Designing a minibinder against TonB

The site on the energy transducer TonB from Desulfovibrio sp. poses a problem of mixed chemistry. It is largely the face of a helix, where small and polar side chains lie alongside a tryptophan and charged arginines, with a strand and loops nearby. A binder must cover this uneven surface while compensating the polar groups that it separates from water. Here a 90-residue minibinder is altered one swap at a time, and each trial is compared with the baseline, the best design up to that point. All structures and effects on binding come from a predictive model, not from measurement.

Target sequence: MEAPDTTVGGGGLNDVYMGQVMLAVRPNWSFTSATRLNLVCVVRVKVNLQGEVEKVDVTQSSGNAQYDSSAANAIWRTSRAGAFPPPPSEQYTELDLVFTLNELMGR

Starting binder sequence: SSNAYFAKGMTKKEKEAMEIMYDVMDAVETGKILKKYLPLSKGDIRKLMQKHRKNMLKAYLKSGAGKNEKDFAEVFNQYTEQFAELLEAQ

This is the structural model for those sequences.
């Protein structure tokens, strides 16, 4: 099986599920800033098989506390709305989500 | 608001404080202020935020949005002033 990052259209199951998660989270994320920096944070999420978020932890800060908070809150908002995709199996119940400002803003 | 989802173990006061923080964050990020805040002055908003600051910090840490009070203070101060400016511009 090829590594998920090398396959066209998202590759293996991990890439497909992670794509679904980010598509669900993006409408619940917003950030207003004049910064030109491409802020990046990594958020570890624990979610049960029903798609309910149980824990959120910003494991790699962008260096901007407001940005980091916006990412964590977007995940909680997605879970509350019932929109977080249920994991396809137990191995997808702990996720590292990368919030890249330019990508989220379409820049 | 009903769109907020709270980490396990938050008290009622922490949830109340985080609802206010979410209302503030949503307004700053969208430019739209909920009706209940529109009558307030910049001073009123600062007082309201300060009243709830301790519980907001506790919720911030429990939610995993950040790790320490220094980062919380930056988030808290930035959103407070951004919201106050938005409110004045109405």
């Amino acid at each position: 099986m090829e590594a998920p990052d090398t396959t066209v259209g998202g590759g293996g199951l991990n890439d497909v599920y992670m794509g679904q998660v980010m598509l669900a989270v993006r409408p619940n994320w917003s950030f207003t800033s004049a910064t030109r920096l491409n802020l990046v944070c990594v958020v570890r999420v624990k979610v049960n098989l029903q798609g309910e978020v149980e824990k959120v932890d910003v494991t790699q800060s962008s260096g901007n506390a407001q940005y980091d908070s916006s990412a964590a809150n977007a995940i909680w908002r997605t879970s509350r709305a019932g929109a977080f995709p249920p994991p396809p199996s137990e191995q997808y119940t702990e996720l590292d989500l990368v919030f890249t400002l330019n990508e989220l803003m379409g820049r | 608001s009903s769109n907020a989802y709270f980490a396990k173990g938050m008290t009622k006061k922490e949830k109340e404080a985080m609802e206010i923080m979410y209302d503030v964050m949503d307004a700053v990020e969208t430019g739209k202020i909920l009706k209940k805040y529109l009558p307030l002055s910049k001073g009123d908003i600062r007082k309201l935020m300060q009243k709830h600051r301790k519980n907001m910090l506790k919720a911030y840490l429990k939610s995993g949005a950040g790790k320490n009070e220094k980062d919380f203070a930056e988030v808290f101060n930035q959103y407070t002033e951004q919201f106050a400016e938005l409110l004045e511009a109405q």

Trial 1. With glycine in place of the binder's Ala65, predicted binding is improved. The alanine, in a loop, rests against target Ser69, whereas glycine only grazes Val58, Asp68, Ser69 and Ala72 of the target. Elsewhere, binder Glu29 gains a backbone hydrogen bond to target Ser30. Glycine's flexibility may let the loop settle more comfortably, though its own contacts do not explain the gain. The swap enters the baseline.

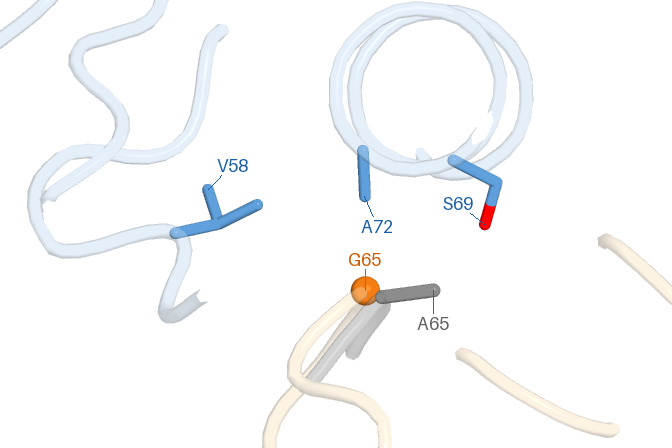
Glycine in place of binder Ala65 near target Val58, Ser69 and Ala72, with the old side chain gray, the new residue orange and the target blue. These views use one predicted model apiece and draw its polar contacts as dashes; the description keeps to bonds found in a majority of the models.

Trial 2. Aspartate in place of Gln78, in the binder's third helix, is predicted to bind worse. Glutamine lies against target Gln66, which the shorter, charged aspartate hardly reaches, and binder Gln82 loses its hydrogen bond to the same residue. Length probably matters here, and Gln78 stays.

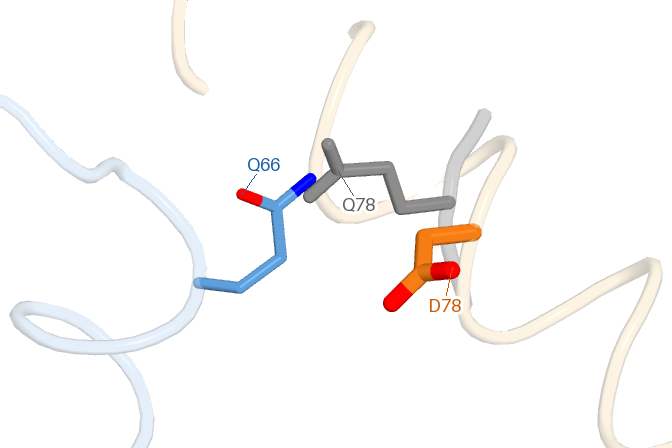
Aspartate in place of binder Gln78, beside target Gln66.

Trial 3. With tyrosine in place of binder Gly65, the modelled interface improves. Where glycine made only glancing contact, tyrosine lies across target Ser69, Ala72, Asn73 and Trp76, hydrogen-bonds to Asn73 and forms a backbone hydrogen bond with Ser69. Binder Tyr60 also gains a hydrogen bond to Ser69. A flat ring with a polar tip seems well matched to this partly polar surface, so glycine's earlier advantage is unlikely to reflect a simple lack of room. Tyr65 is carried forward.

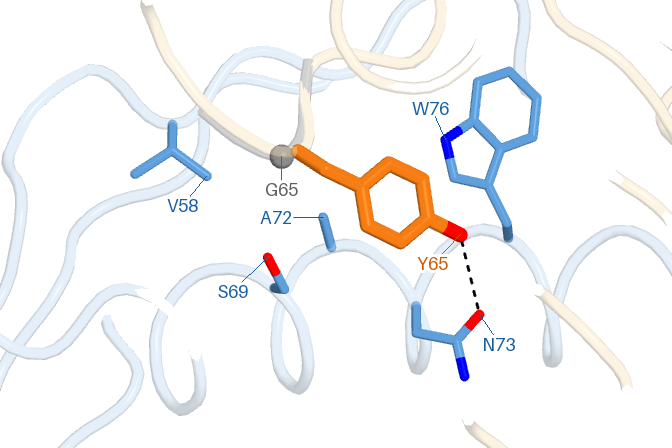
Tyrosine in place of binder Gly65, with target Val58, Ser69, Ala72, Asn73 and Trp76.

Trial 4. Arginine in place of Glu29, in the binder's first helix, is far inferior by the score. Glutamate touches target Ser30, makes a backbone hydrogen bond with it, hydrogen-bonds to Asn73 and forms a salt bridge with Arg77. The variant cannot be placed reliably on the target, so its contacts are unknown, but repulsion from Arg77 is a plausible cause. The baseline keeps Glu29.

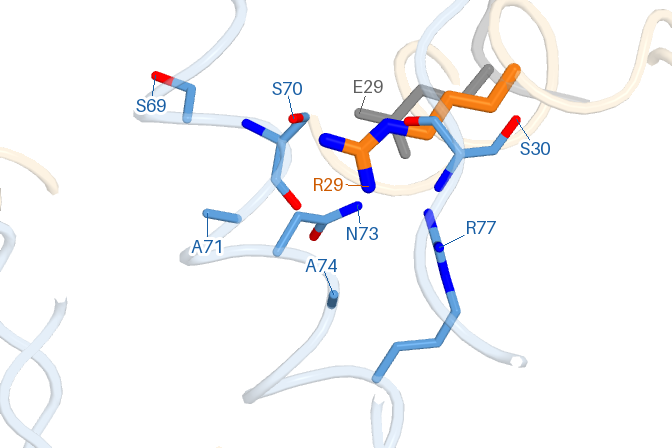
Arginine in place of binder Glu29, overlaid on the earlier design's pose near target Ser30, Asn73 and Arg77.

Trial 5. Histidine in place of binder Met25 is expected to reduce affinity sharply. From the first helix, methionine touches both Ser69 and Asn73 of the target. Histidine retains only Asn73, and binder Glu29 loses its backbone hydrogen bond to target Ser30. A rigid, polar ring may fit this space less well than a flexible, nonpolar chain. Met25 remains.

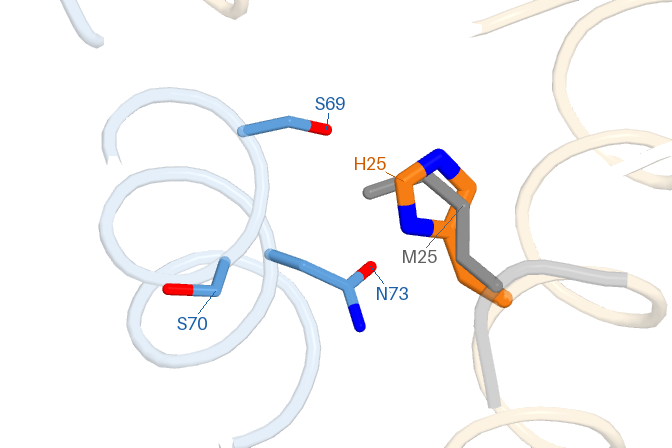
Histidine in place of binder Met25, with target Ser69, Ser70 and Asn73.

Trial 6. Histidine in place of Lys67, in a binder loop, leaves predicted binding essentially unchanged. Lysine's salt bridge with target Asp57 gives way to a hydrogen bond, and both side chains bond to the backbone of target Val58. Binder Tyr60 and Tyr65 lose their hydrogen bonds with target Ser69, at little apparent cost. A hydrogen-bond donor may be enough beside this strand, but with nothing gained, the baseline keeps lysine.

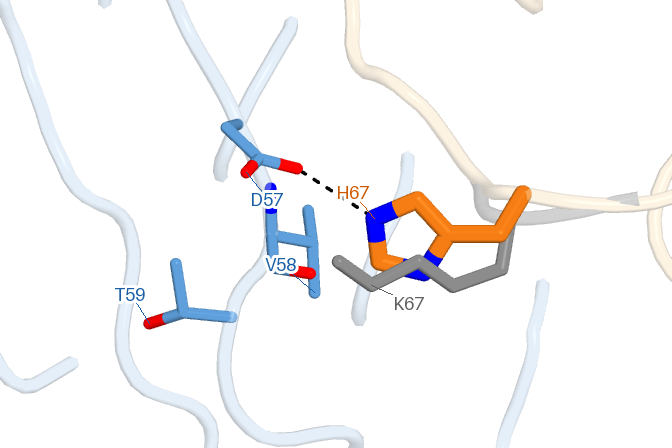
Histidine in place of binder Lys67, beside target Asp57, Val58 and Thr59.

Trial 7. Alanine in place of Val75, in the binder's third helix, is superior by the score. Valine touches target Ala65 and Ser69, and alanine only the former, but other binder residues gain: Glu74 hydrogen-bonds to the backbone of target Ala65, Tyr79 reaches Ser69, and Asp26 rests against Arg77. In exchange, the binder gives up Met25's contact and Tyr65's backbone bond with target Ser69, along with Glu29's salt bridge to Arg77. The smaller side chain probably lets the helices sit closer together. Ala75 joins the baseline.

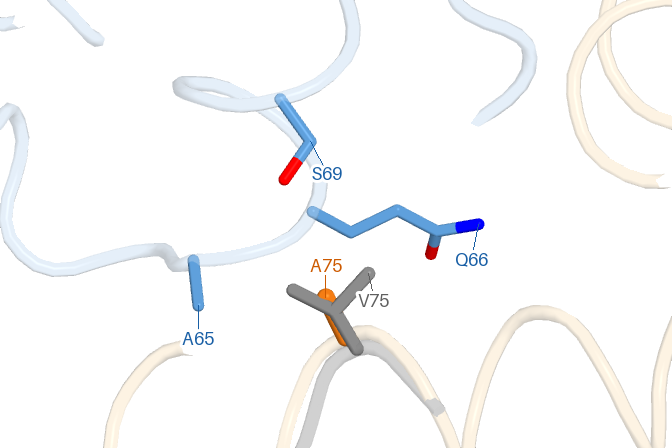
Alanine in place of binder Val75, with target Ala65, Gln66 and Ser69.

Trial 8. With arginine in place of binder Ala4, the modelled interface deteriorates severely. This loop alanine makes a backbone hydrogen bond with target Ser79, and the variant yields no dependable binding arrangement. A long, positive side chain may be hard to accommodate near target Arg77 and Arg80. Ala4 is retained.

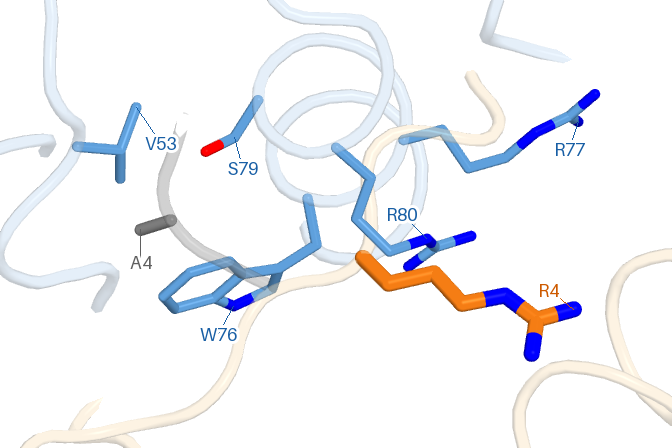
Arginine in place of binder Ala4, overlaid on the earlier design's pose near target Trp76, Arg77, Ser79 and Arg80.

Trial 9. Methionine in place of Ser63, in the binder's second helix, reduces predicted binding. It preserves the backbone hydrogen bond with target Trp76 and adds side-chain packing there, while binder Tyr5 and Met25 also gain contacts. However, binder Tyr22 leaves target Arg80, and binder Asp26 loses its hydrogen bond to Asn73 and its packing against Arg77. The added bulk seems to cost the first helix more than it earns locally, and serine stays.

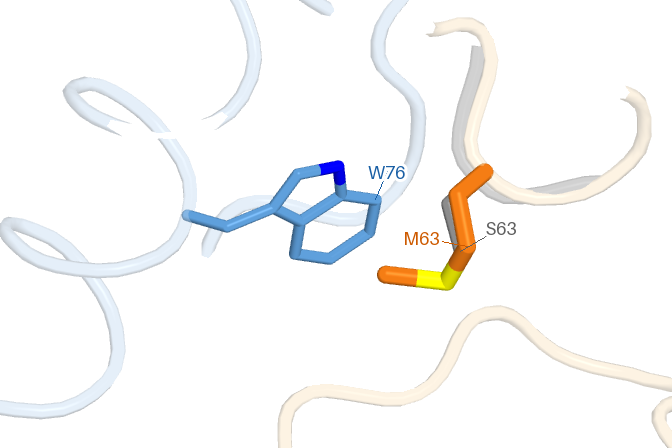
Methionine in place of binder Ser63, beside target Trp76.

Trial 10. Arginine in place of Lys8, in a binder loop, is inferior by the score. Both residues merely brush target Glu54, so local contacts do not account for the result. Farther away, binder Met25 regains target Ser69, but binder Ala4, Tyr22 and Tyr79 lose their links to Ser79, Arg80 and Ser69, respectively. The baseline keeps Lys8.

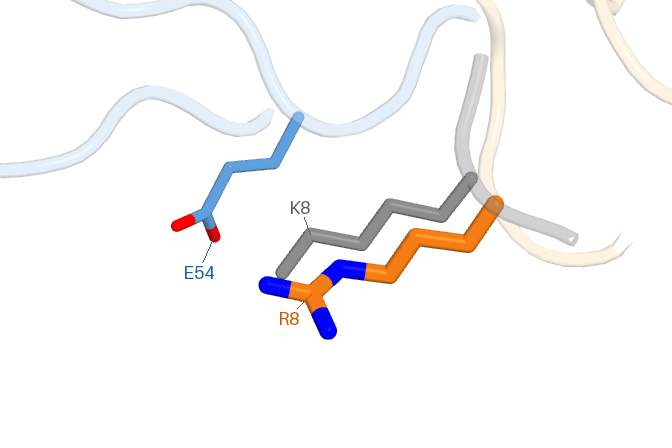
Arginine in place of binder Lys8, near target Glu54.

Trial 11. Isoleucine in place of binder Tyr65 is predicted to bind far worse. It still covers target Ser69 and Ala72, but it misses Asn73 and Trp76, and its side chain cannot hydrogen-bond. Binder Tyr22, Glu74 and Tyr79 also lose contacts, although Met25 gains one. Greasy bulk alone appears to be a poor substitute for tyrosine's reach and hydroxyl group. Tyr65 stays.

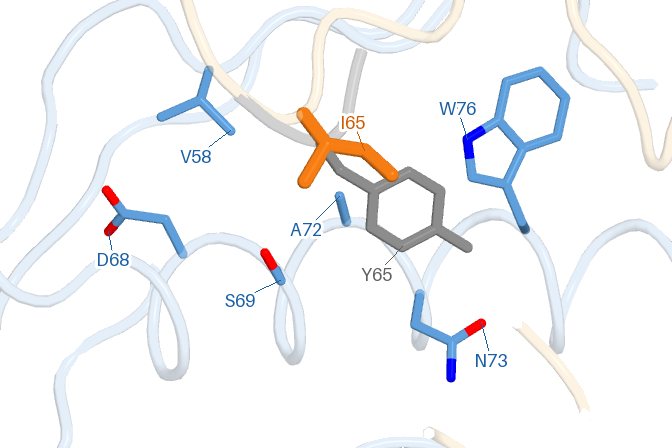
Isoleucine in place of binder Tyr65, with target Ser69, Ala72, Asn73 and Trp76.

Trial 12. With glutamine in place of Tyr79, in the binder's third helix, predicted binding is greatly reduced. Tyrosine spans target Gln66 and Ser69, while the variant's position on the target is uncertain. The ring probably supplies a broad surface that glutamine cannot, and it may also support the binder's own fold. The swap is discarded.

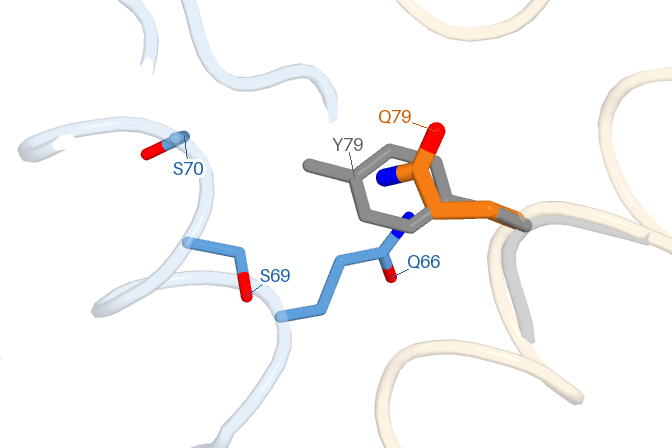
Glutamine in place of binder Tyr79, overlaid on the earlier design's pose near target Gln66, Ser69 and Ser70.

Trial 13. Methionine in place of Gln82, in the same helix, is expected to reduce affinity substantially. It touches target Gln66 but cannot reproduce glutamine's hydrogen bond. Binder Asp26 also loses its salt bridge to target Arg80, Glu29 its contact with Ser70, and Glu74 its bond to the Ala65 backbone. As in trial 2, losing the bond to Gln66 accompanies a poorer result, which suggests that this amide needs a polar partner. Gln82 remains.

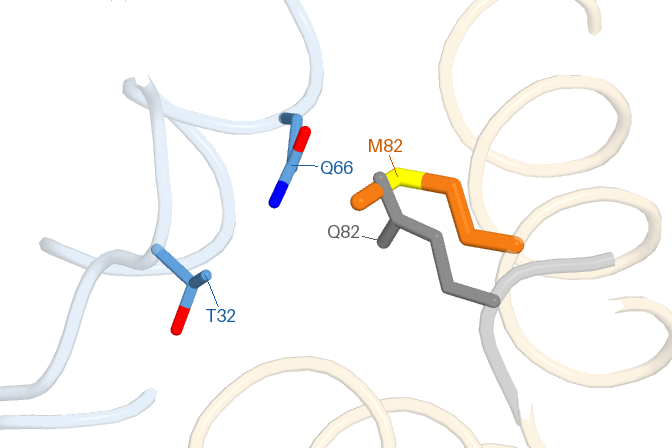
Methionine in place of binder Gln82, with target Thr32 and Gln66.

Trial 14. Glutamine in place of binder Ala75 is far inferior by the score. Alanine sits against target Ala65, and with glutamine no trustworthy complex emerges. Since alanine also outperforms valine, the likeliest reading is that this position has little room to spare. The baseline keeps Ala75.

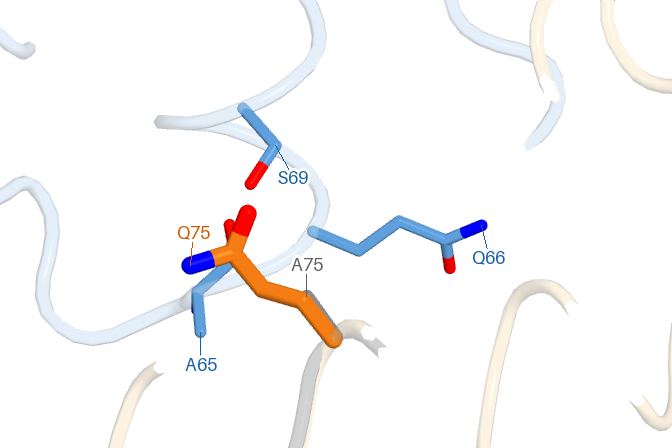
Glutamine in place of binder Ala75, overlaid on the earlier design's pose near target Ala65, Gln66 and Ser69.

Trial 15. With leucine in place of Asp26, in the binder's first helix, the modelled interface deteriorates markedly. Aspartate hydrogen-bonds to target Asn73 and forms salt bridges with Arg77 and Arg80. The variant has no reliable placement, but leucine, though broadly similar in shape, can make none of these bonds. The negative charge is probably what suits this spot, and Asp26 stays.

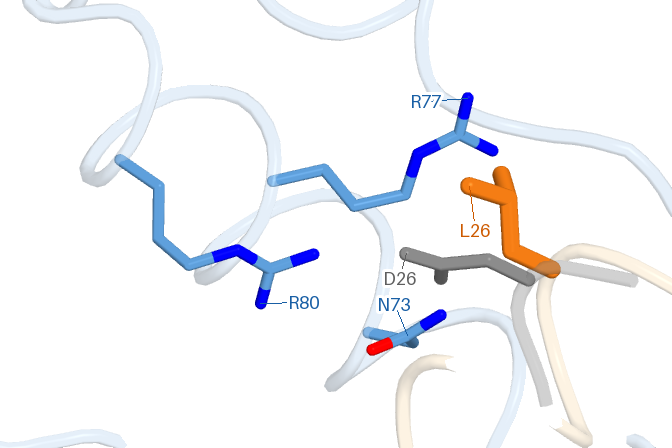
Leucine in place of binder Asp26, overlaid on the earlier design's pose near target Asn73, Arg77 and Arg80.

Trial 16. Arginine in place of Glu74, in the binder's third helix, is predicted to bind much worse. Glutamate lies against target Ala65 and hydrogen-bonds to its backbone, whereas arginine scarcely meets it. Binder Glu29 recovers its salt bridge with target Arg77, but Asp26 loses packing there. A carboxylate can accept a bond from an exposed backbone NH near the start of a helix, a role that arginine is unlikely to fill. Glu74 is retained.

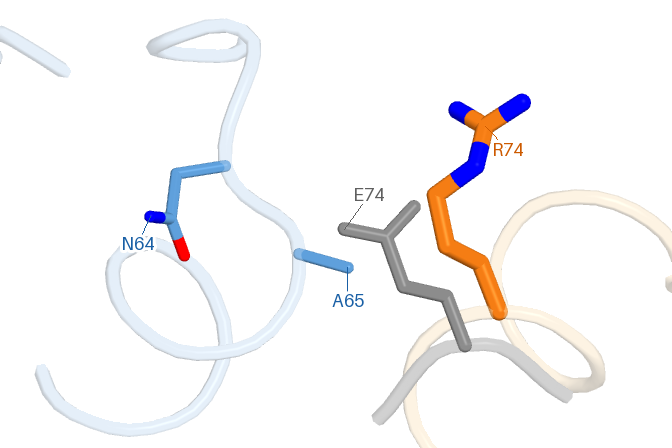
Arginine in place of binder Glu74, beside target Asn64 and Ala65.

The best design overall is the baseline from trial 7, with tyrosine in place of the original Ala65 and alanine in place of Val75. It is predicted to bind far better than the starting design, and its interface is modelled with confidence.

Final binder sequence: SSNAYFAKGMTKKEKEAMEIMYDVMDAVETGKILKKYLPLSKGDIRKLMQKHRKNMLKAYLKSGYGKNEKDFAEAFNQYTEQFAELLEAQ

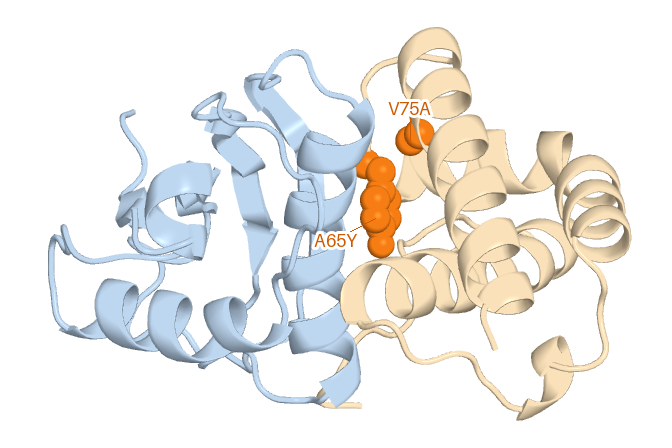
The final complex, with the target pale blue, the binder pale orange and the side chains that differ from the start as orange spheres.

Against this target, the predictions favor a binder that follows the helix from target Ala65 to Arg80 with closely matched chemistry. Binder position 65 is best served by tyrosine, which reaches across target Ser69, Ala72, Asn73 and Trp76. At the arginine end, the predictions favor aspartate at binder position 26, with glutamate at 29 and flexible methionine at 25 beside target Asn73. At the other end, they favor a small residue at binder position 75 and an acceptor such as glutamate at 74, both facing target Ala65. Target Gln66 is best met by binder Gln78, the ring of Tyr79 and the hydrogen-bonding amide of Gln82. Binder position 67 tolerates either lysine or histidine.

The predictions disfavor arginine at binder positions 4, 8, 29 and 74, extra bulk at 63 and 75, and nonpolar replacements for the hydrogen-bonding side chains at 26, 65 and 82. Added contact is not enough in itself, because a local gain can come with losses elsewhere in the interface.